Fitting a helical minibinder to the surface of a cupin domain

Where nonpolar side chains lie among charges and exposed backbone, a binder must cover the former without depriving the latter of polar partners. This was the problem posed by a site on a cupin domain-containing protein from Paracoccaceae. All structures and binding effects described here were computed predictions rather than measurements.

The target sequence was: MNALSQPDSRIELFWFLNNLLAIPVPASSGEDNISVVEQWAPHGDSPPLHIHHSEDEVFVCLKGRLRIHVAGKDIYLEAGGTAIAPKGKPHSFRVESKEGAHFLAITSGKDFEAMVRRVARKATATTLPDPMEPTEEMKAELTRICAEHQIEIVGPPLH

The starting minibinder, of 65 residues, was: RRLEKLKDAEKMSEEELAEIYRGFVHDPEYRREIEQDDEAVKKFVAVVRELQKRIGIEKLFKYFR

Here is the predicted structure of the unmutated complex.
Amino acid sequence: MNALSQPDSRIELFWFLNNLLAIPVPASSGEDNISVVEQWAPHGDSPPLHIHHSEDEVFVCLKGRLRIHVAGKDIYLEAGGTAIAPKGKPHSFRVESKEGAHFLAITSGKDFEAMVRRVARKATATTLPDPMEPTEEMKAELTRICAEHQIEIVGPPLH
Amino acid sequence: RRLEKLKDAEKMSEEELAEIYRGFVHDPEYRREIEQDDEAVKKFVAVVRELQKRIGIEKLFKYFR
């Protein structure tokens, strides 16, 4: 893990799609449902293009290089860089650095975190999950769960 | 203009809905035009929802090919 920092082994960890995640600030921690999800993702990782209908999402890059795509424009983040995907705007990201990326996803609501908790599984190691290509059935299920949390998948991943 | 073809999704044929969705998936210029226009995004979301309602989520993913 050249550019990736090691997660604290005492924190509950999840495997979500091809990412390793922690939730250092659950939405339930505060009064305004601010949620911080910490992610480690491999080179080339990109979720489908999607819209959060209920919350803004802020990205904070800690290590590596991310391309944040928001409303048809790309912003490149390196360590210390930030970008926002406002609610209602289509967005995604892609991990551009070959060593992978370490970043935060901060939302102004609980819906993203709740979707993650429903889809993810408990990680059994402090490493990225084994890579996998999702089946059409798995993509459809992800789409249904996202929709229940006001997250609408609308297009393909970034390339 | 291609954005003017975005109309009330419930009044579109399945073929019209699929053509719009396929264009968004495969044409980066068309996709960008929609993404940069808030009203176009709203109309496109309605297209996605209507197409999904008619053909199901799994069939939508064949357009990512």

In the binder's second helix, F24 and V25 rested on target L49 and P156, respectively. E35, in the third, hydrogen-bonded to target H69. In the fourth, V41 lay against target P90, while D38 and R49 formed salt bridges with target K89 and E152. In the fifth, I57, E58 and F61 met a target helix, and F64 covered target G155 and P156.

Each step altered the best design so far, called the incumbent. Below, changed residues belong to the binder and the residues they touched to the target.

The first step combined F24->D, F44->L and F61->M. F24 had rested on L49 and F61 on K139, while F44, in the fourth helix, grazed V154. According to the model, these changes likely diminished binding greatly. No reliable bound arrangement emerged, possibly because aspartate put a charge against nonpolar L49.

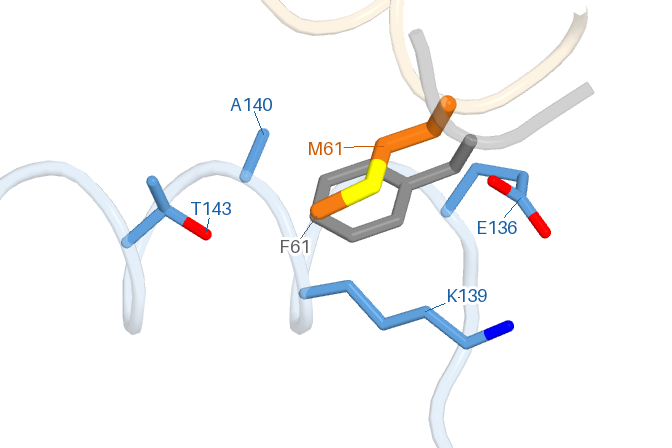
F61->M near target K139, A140 and T143, overlaid on the earlier pose, with the old side chain gray, the new one orange and target residues blue. Each close-up shows one of several predicted models, with close polar atoms joined by dashes; a bond that most other predictions lack is treated as absent in the text.

R31->K and E35->M altered the third helix, where R31 brushed L49 and E35 bonded to H69 amid A71, G72 and P90. The pair yielded a far looser predicted binder, which could not be placed with confidence. Methionine's inability to reproduce the carboxylate's hydrogen bond was a plausible cause.

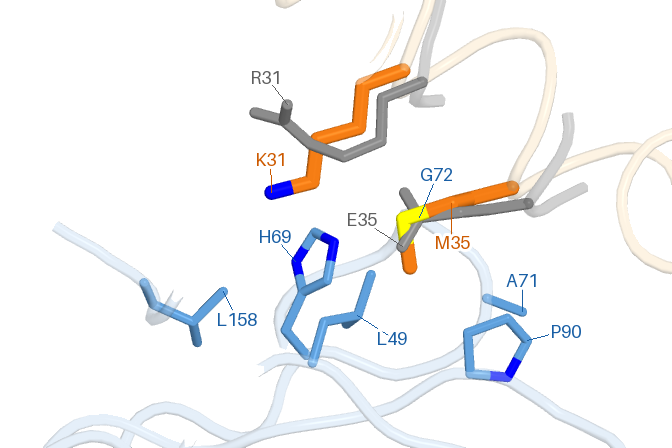
E35->M and R31->K with target L49, H69, A71, G72 and P90.

Next came Q36->E and I57->P. Q36, in the third helix, had skimmed A71, G72 and K73, and I57 had lain against A140, T143 and R144. Relative to the incumbent, the pair seemed to favor complex formation in the model, and both were carried forward. E36 only grazed A71, P57 retained A140 and T143, and binder Y21 gained a hydrogen bond to the backbone of target V154. Rigid proline may have adjusted how the helices sat, although neither change was tested alone.

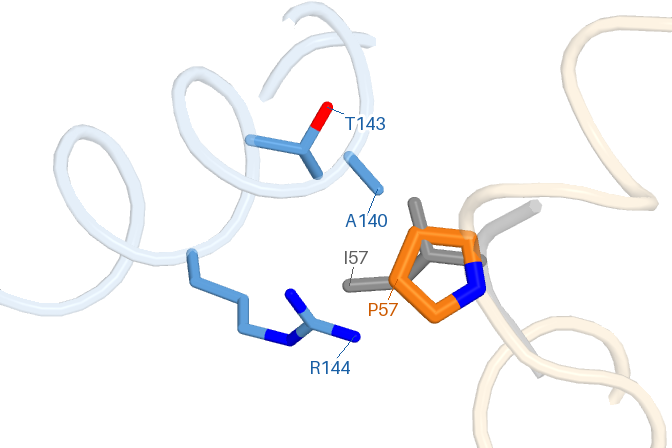
I57->P beside target A140, T143 and R144.

F44->W, E58->D and F61->L replaced a light touch on V154, a contact with A140, and packing against K139 and T143, respectively. Afterwards, the binder was predicted to hold the target far more loosely than the incumbent did. W44 bonded to the V154 backbone, D58 skimmed E136 and A140, and L61 met K139 and A140. Binder Y21 lost its own bond to V154, and binder V25 and E35 their packing against P156 and H69, suggesting that the bulky indole had displaced better contacts.

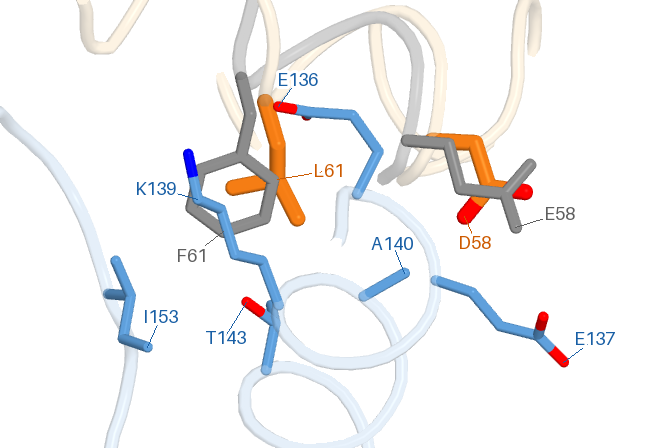
F61->L and E58->D with target E136, K139, A140 and T143.

E35->S and P57->W changed the partner of H69 and the proline lying against A140 and T143. The binder carrying them fell far short of the incumbent in predicted binding and had no dependable placement. Serine may have been too short to reach H69, or tryptophan too large for the helix surface.

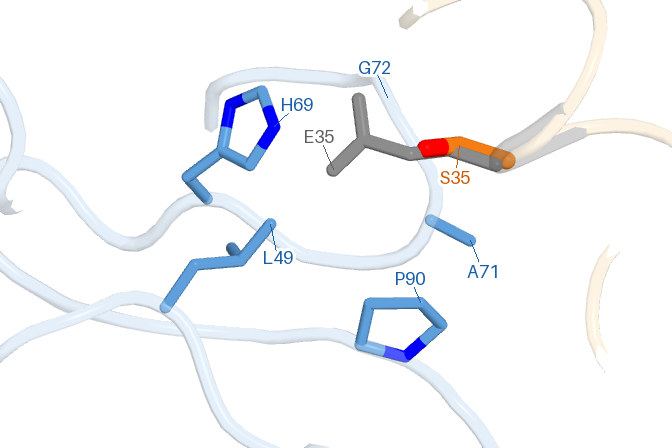
E35->S near target H69, A71 and G72, overlaid on the earlier pose.

E35->T, V41->A and R49->W involved the partners of H69, P90 and E152, respectively. In the computed comparison, a large advantage went to the incumbent. The variant's contacts remained uncertain, but shortening side chains while removing a salt bridge offered several possible reasons.

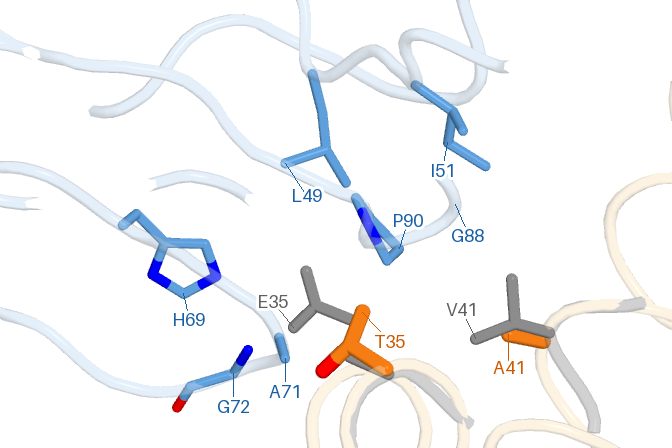
E35->T and V41->A near target H69, A71 and P90, overlaid on the earlier pose.

F24->M and F61->V removed the aromatic rings lying on L49 and on K139 and T143. The model indicated that binding likely fell sharply. M24 merely brushed L49, V154 and P156, while V61 met K139 and A140. Binder R31 and E35 settled against L49, but the Y21 backbone bond and the packing against P156 by V25 and H69 by E35 disappeared. Flexible methionine may have braced this region less well than a flat ring.

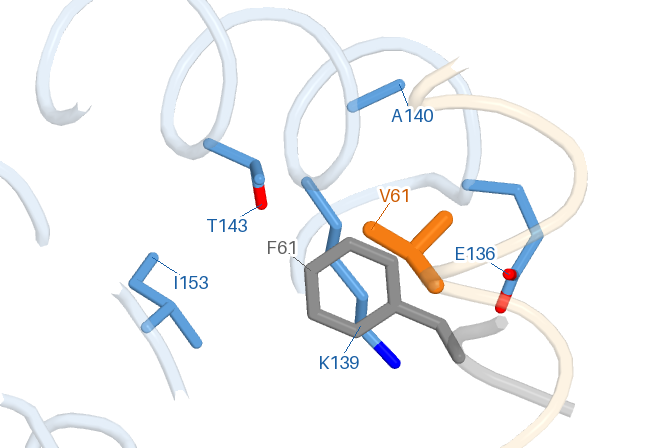
F61->V with target K139, A140, T143 and I153.

E35->D, F61->I and F64->W were then applied together. E35 had bonded to H69, F61 had met K139 and T143, and F64 had covered G155 and P156. The result was a much looser binder in the prediction. W64 additionally reached P48, I153 and P157, I61 lay on K139 and A140, and binder R65 paired with target E136. D35, however, kept A71 and G72 but lost H69, so the shorter acid may have cost more than the larger ring supplied.

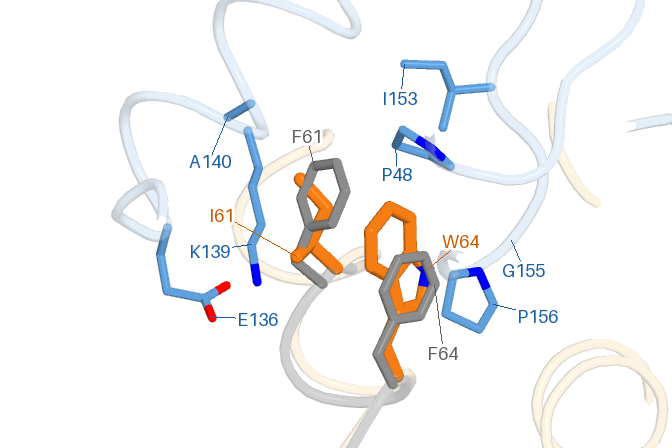
F64->W and F61->I with target P48, K139, A140, I153, G155 and P156.

D38->E, V45->G and P57->L affected the salt bridge to K89, a faint fourth-helix contact with I51 and E152, and the packing against A140 and T143. Compared with the incumbent, they seemed to disfavor the modelled complex strongly. No credible arrangement was found; glycine, which tends to destabilize helices, was one suspect.

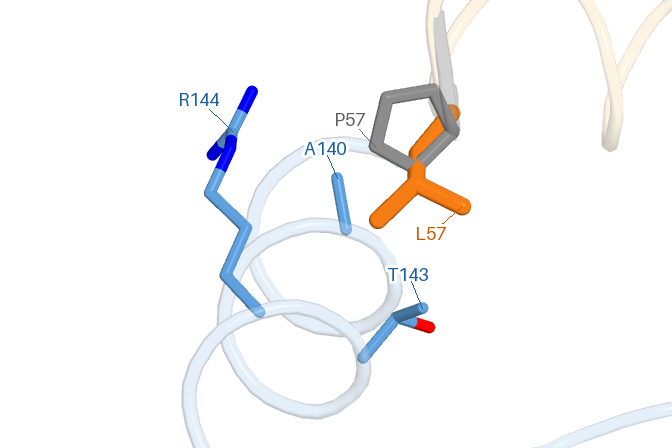
P57->L near target A140, T143 and R144, overlaid on the earlier pose.

V41->L enlarged the residue on P90, and E58->D shortened the one on A140. After this step, the expected grip was far looser than the incumbent's. The binder shifted, with L41 still on P90 and D58 forming a salt bridge to R144. Binder Y21 switched its backbone partner from V154 to I153, and binder F24 and V25 lost their packing against L49 and P156. Leucine's extra bulk may have levered the second helix out of position.

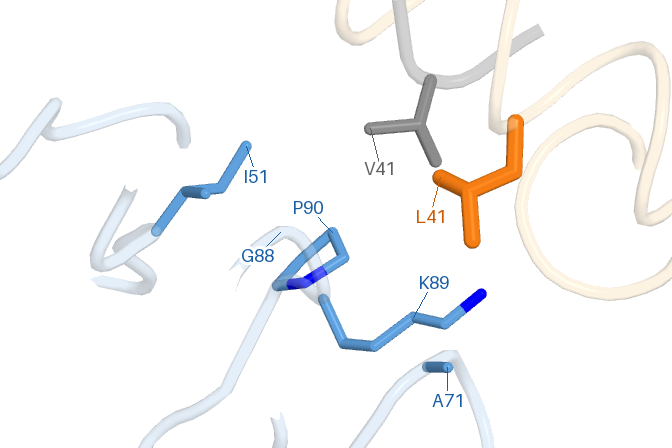
V41->L with target I51, A71, G88, K89 and P90.

P57->M and E58->R changed neighbors that both touched A140, the proline also meeting T143. This variant underperformed the incumbent in predicted binding. M57 lay against T143 and R144, and R58 formed a salt bridge with E137. Binder F61 took up contact with A140, but the new interactions perhaps failed to repay the loss of proline's compact rigidity.

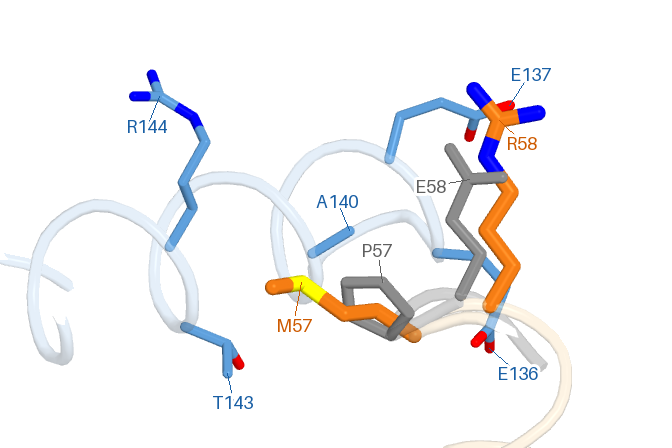
P57->M and E58->R with target E137, A140, T143 and R144.

E35->M returned alongside F64->L, replacing the partner of H69 and the ring over G155 and P156. The predicted advantage lay heavily with the incumbent. As with the earlier methionine at position 35, no trustworthy complex resulted, again suggesting a need for the hydrogen bond, though the smaller residue at 64 could also have contributed.

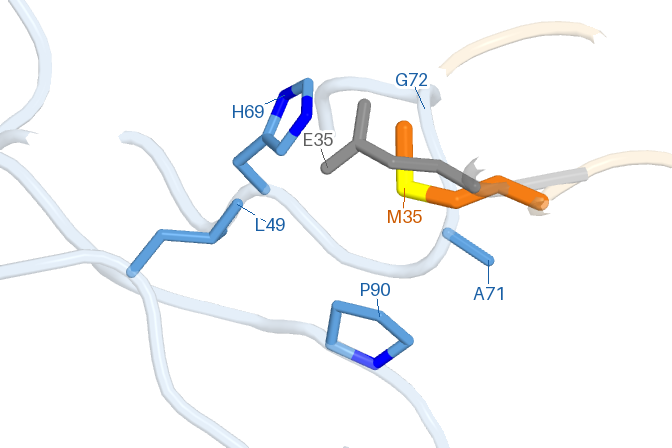
E35->M with target L49, H69, A71, G72 and P90.

Y21->P and F64->R exchanged the second-helix tyrosine bonded to the V154 backbone and the ring on G155 and P156. By the model's account, they likely weakened binding severely, and the binder's position was unresolved. Proline could not supply that bond and may have distorted the helix, while arginine brought charge to a nonpolar patch.

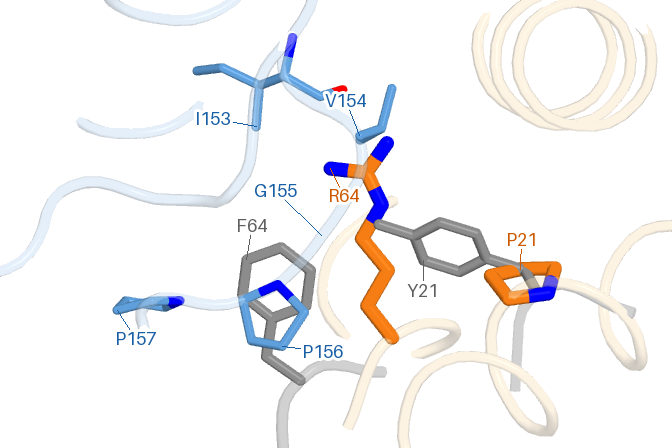
F64->R and Y21->P near target V154, G155 and P156, overlaid on the earlier pose.

V45->F and K62->H concerned marginal contacts, V45 with I51 and E152, and fifth-helix K62 with E136. Together they gave a far looser computed binder with no convincing placement. Such light contacts did not explain the loss, although phenylalanine may have lacked room.

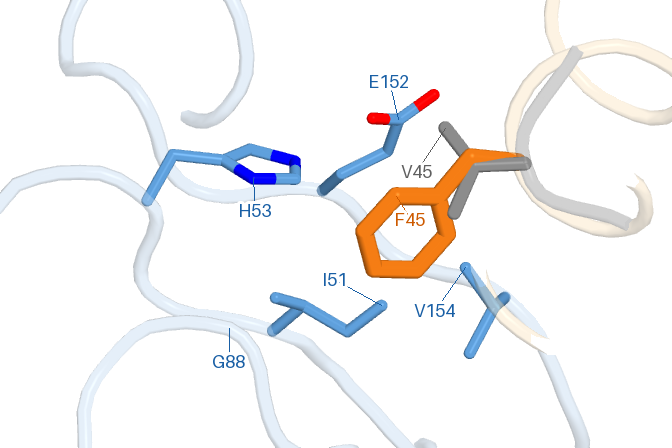
V45->F near target I51, H53, E152 and V154, overlaid on the earlier pose.

E35->F, R49->E and E58->Y replaced the partners of H69, E152 and A140. Against the incumbent, they appeared to make complex formation much less favorable in the model. No reliable contacts could be assigned, but E49 would presumably have repelled E152, and F35 lacked a polar group for H69.

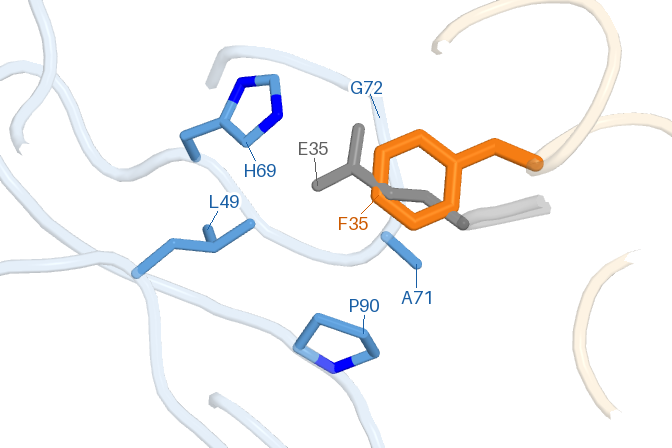
E35->F with target L49, H69, A71, G72 and P90.

E36->S was paired with F64->W, at positions that had grazed A71 and covered G155 and P156. With these changes, the binder was predicted to hold on more tightly than the incumbent, and both were kept. S36 still only brushed A71, whereas W64 spread across P48, I153, G155, P156 and P157. Binder R65 gained a salt bridge to E136 but approached the like charge of K139, and binder P57 lost T143. The broader ring was the likelier cause, its benefit perhaps masked earlier by the accompanying changes at 35 and 61.

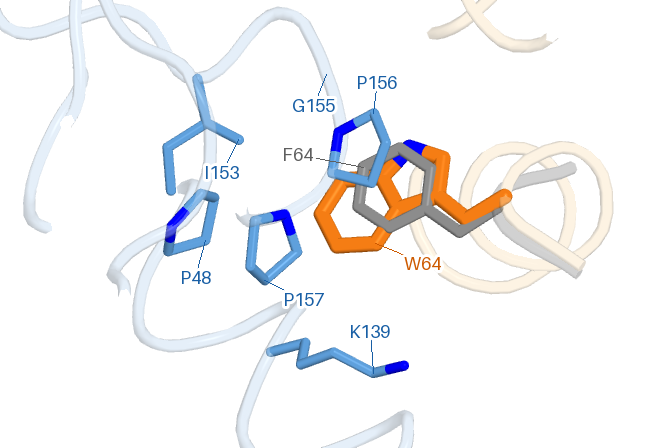
F64->W with target P48, K139, I153, G155, P156 and P157.

R49->K and E58->D preserved charge at the salt bridge to E152 and at a contact with E136 and A140. The resulting binder trailed the incumbent in computed binding. K49 still touched E152 but no longer formed the bridge, and D58 scarcely reached A140, suggesting that length and geometry mattered beyond charge.

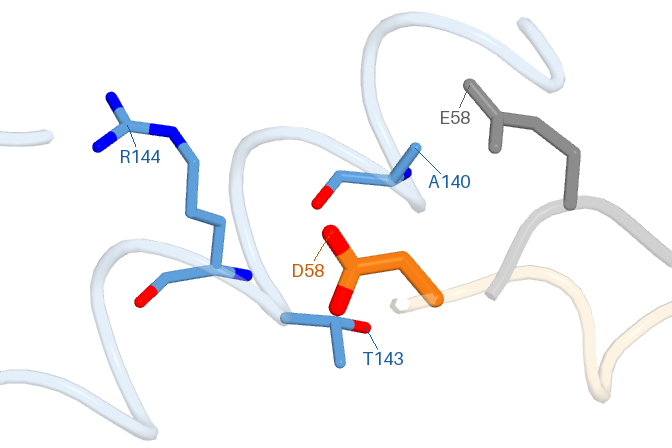
E58->D near target A140, T143 and R144, with the old binder overlaid on the new pose.

K43->N, F44->L and L60->F lay in the fourth and fifth helices. Of the old residues, F44 grazed V154 and the others made no persistent target contact. In predicted binding, the advantage went to the variant, which became the incumbent. None of the new residues touched the target consistently, yet binder E35 gained a bond to the G72 backbone, binder W64 reached K139, and binder R65 no longer crowded that lysine. The effect was probably indirect, through repacking within the binder, and could not be assigned to one change.

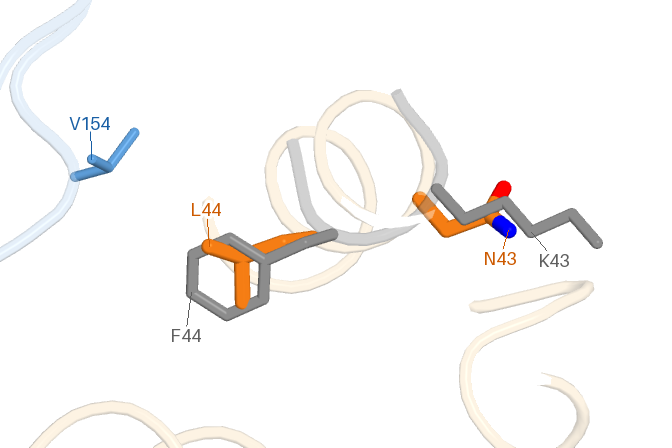
F44->L and K43->N with target V154.

S36->E, E58->K and F61->I altered light contacts with A71 and E136 and the packing against K139 and A140. According to the model, they likely left binding about the same, and the incumbent was retained. E36 grazed A71, K58 formed a salt bridge with E137, and I61 kept only K139, while binder F24 and K62 gained V154 and E136. Gains and losses may have cancelled.

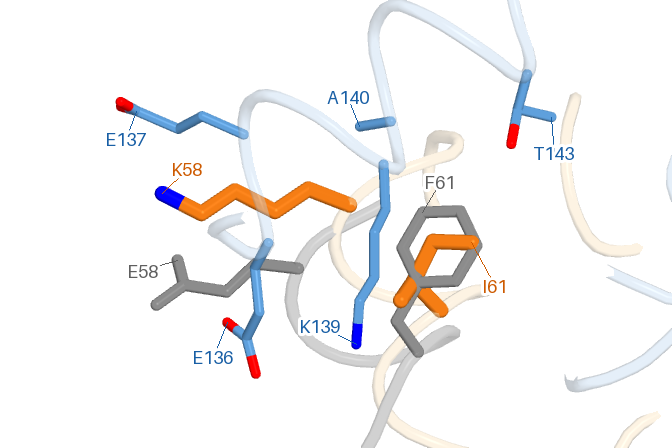
F61->I and E58->K with target E136, E137, K139 and A140.

The best design overall carried Q36->S, K43->N, F44->L, I57->P, L60->F and F64->W. It was predicted to bind far better than the starting design, through a confidently modelled interface.

Its sequence was: RRLEKLKDAEKMSEEELAEIYRGFVHDPEYRREIESDDEAVKNLVAVVRELQKRIGPEKFFKYWR

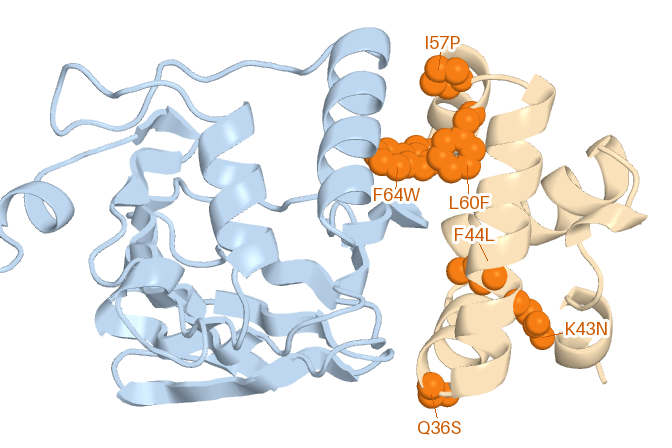
The final complex, with the target pale blue, the binder pale orange and side chains that differ from the start as orange spheres.

Because changes always came in groups, preferences at single positions remained inferences. At the target's polar groups, the predictions favored partners of suitable reach: glutamate at binder position 35 for H69 and the G72 backbone, tyrosine at 21 for the V154 backbone, arginine at 49 for E152 and, less clearly, aspartate at 38 for K89. For packing, they favored tryptophan at 64 across the proline-rich patch, phenylalanine at 24 on L49, compact valines at 25, 41 and 45, and proline at 57 against A140. Position 61 carried phenylalanine against K139 and A140, with isoleucine tolerated in one combination.

The predictions disfavored every variant that replaced binder E35, F24, R49 or P57, or shortened E58 to aspartate. They also argued against resizing the valines at 41 and 45, placing proline or glycine within the second or fourth helix, and gaining new contacts at the expense of the hydrogen bonds to target H69 and V154.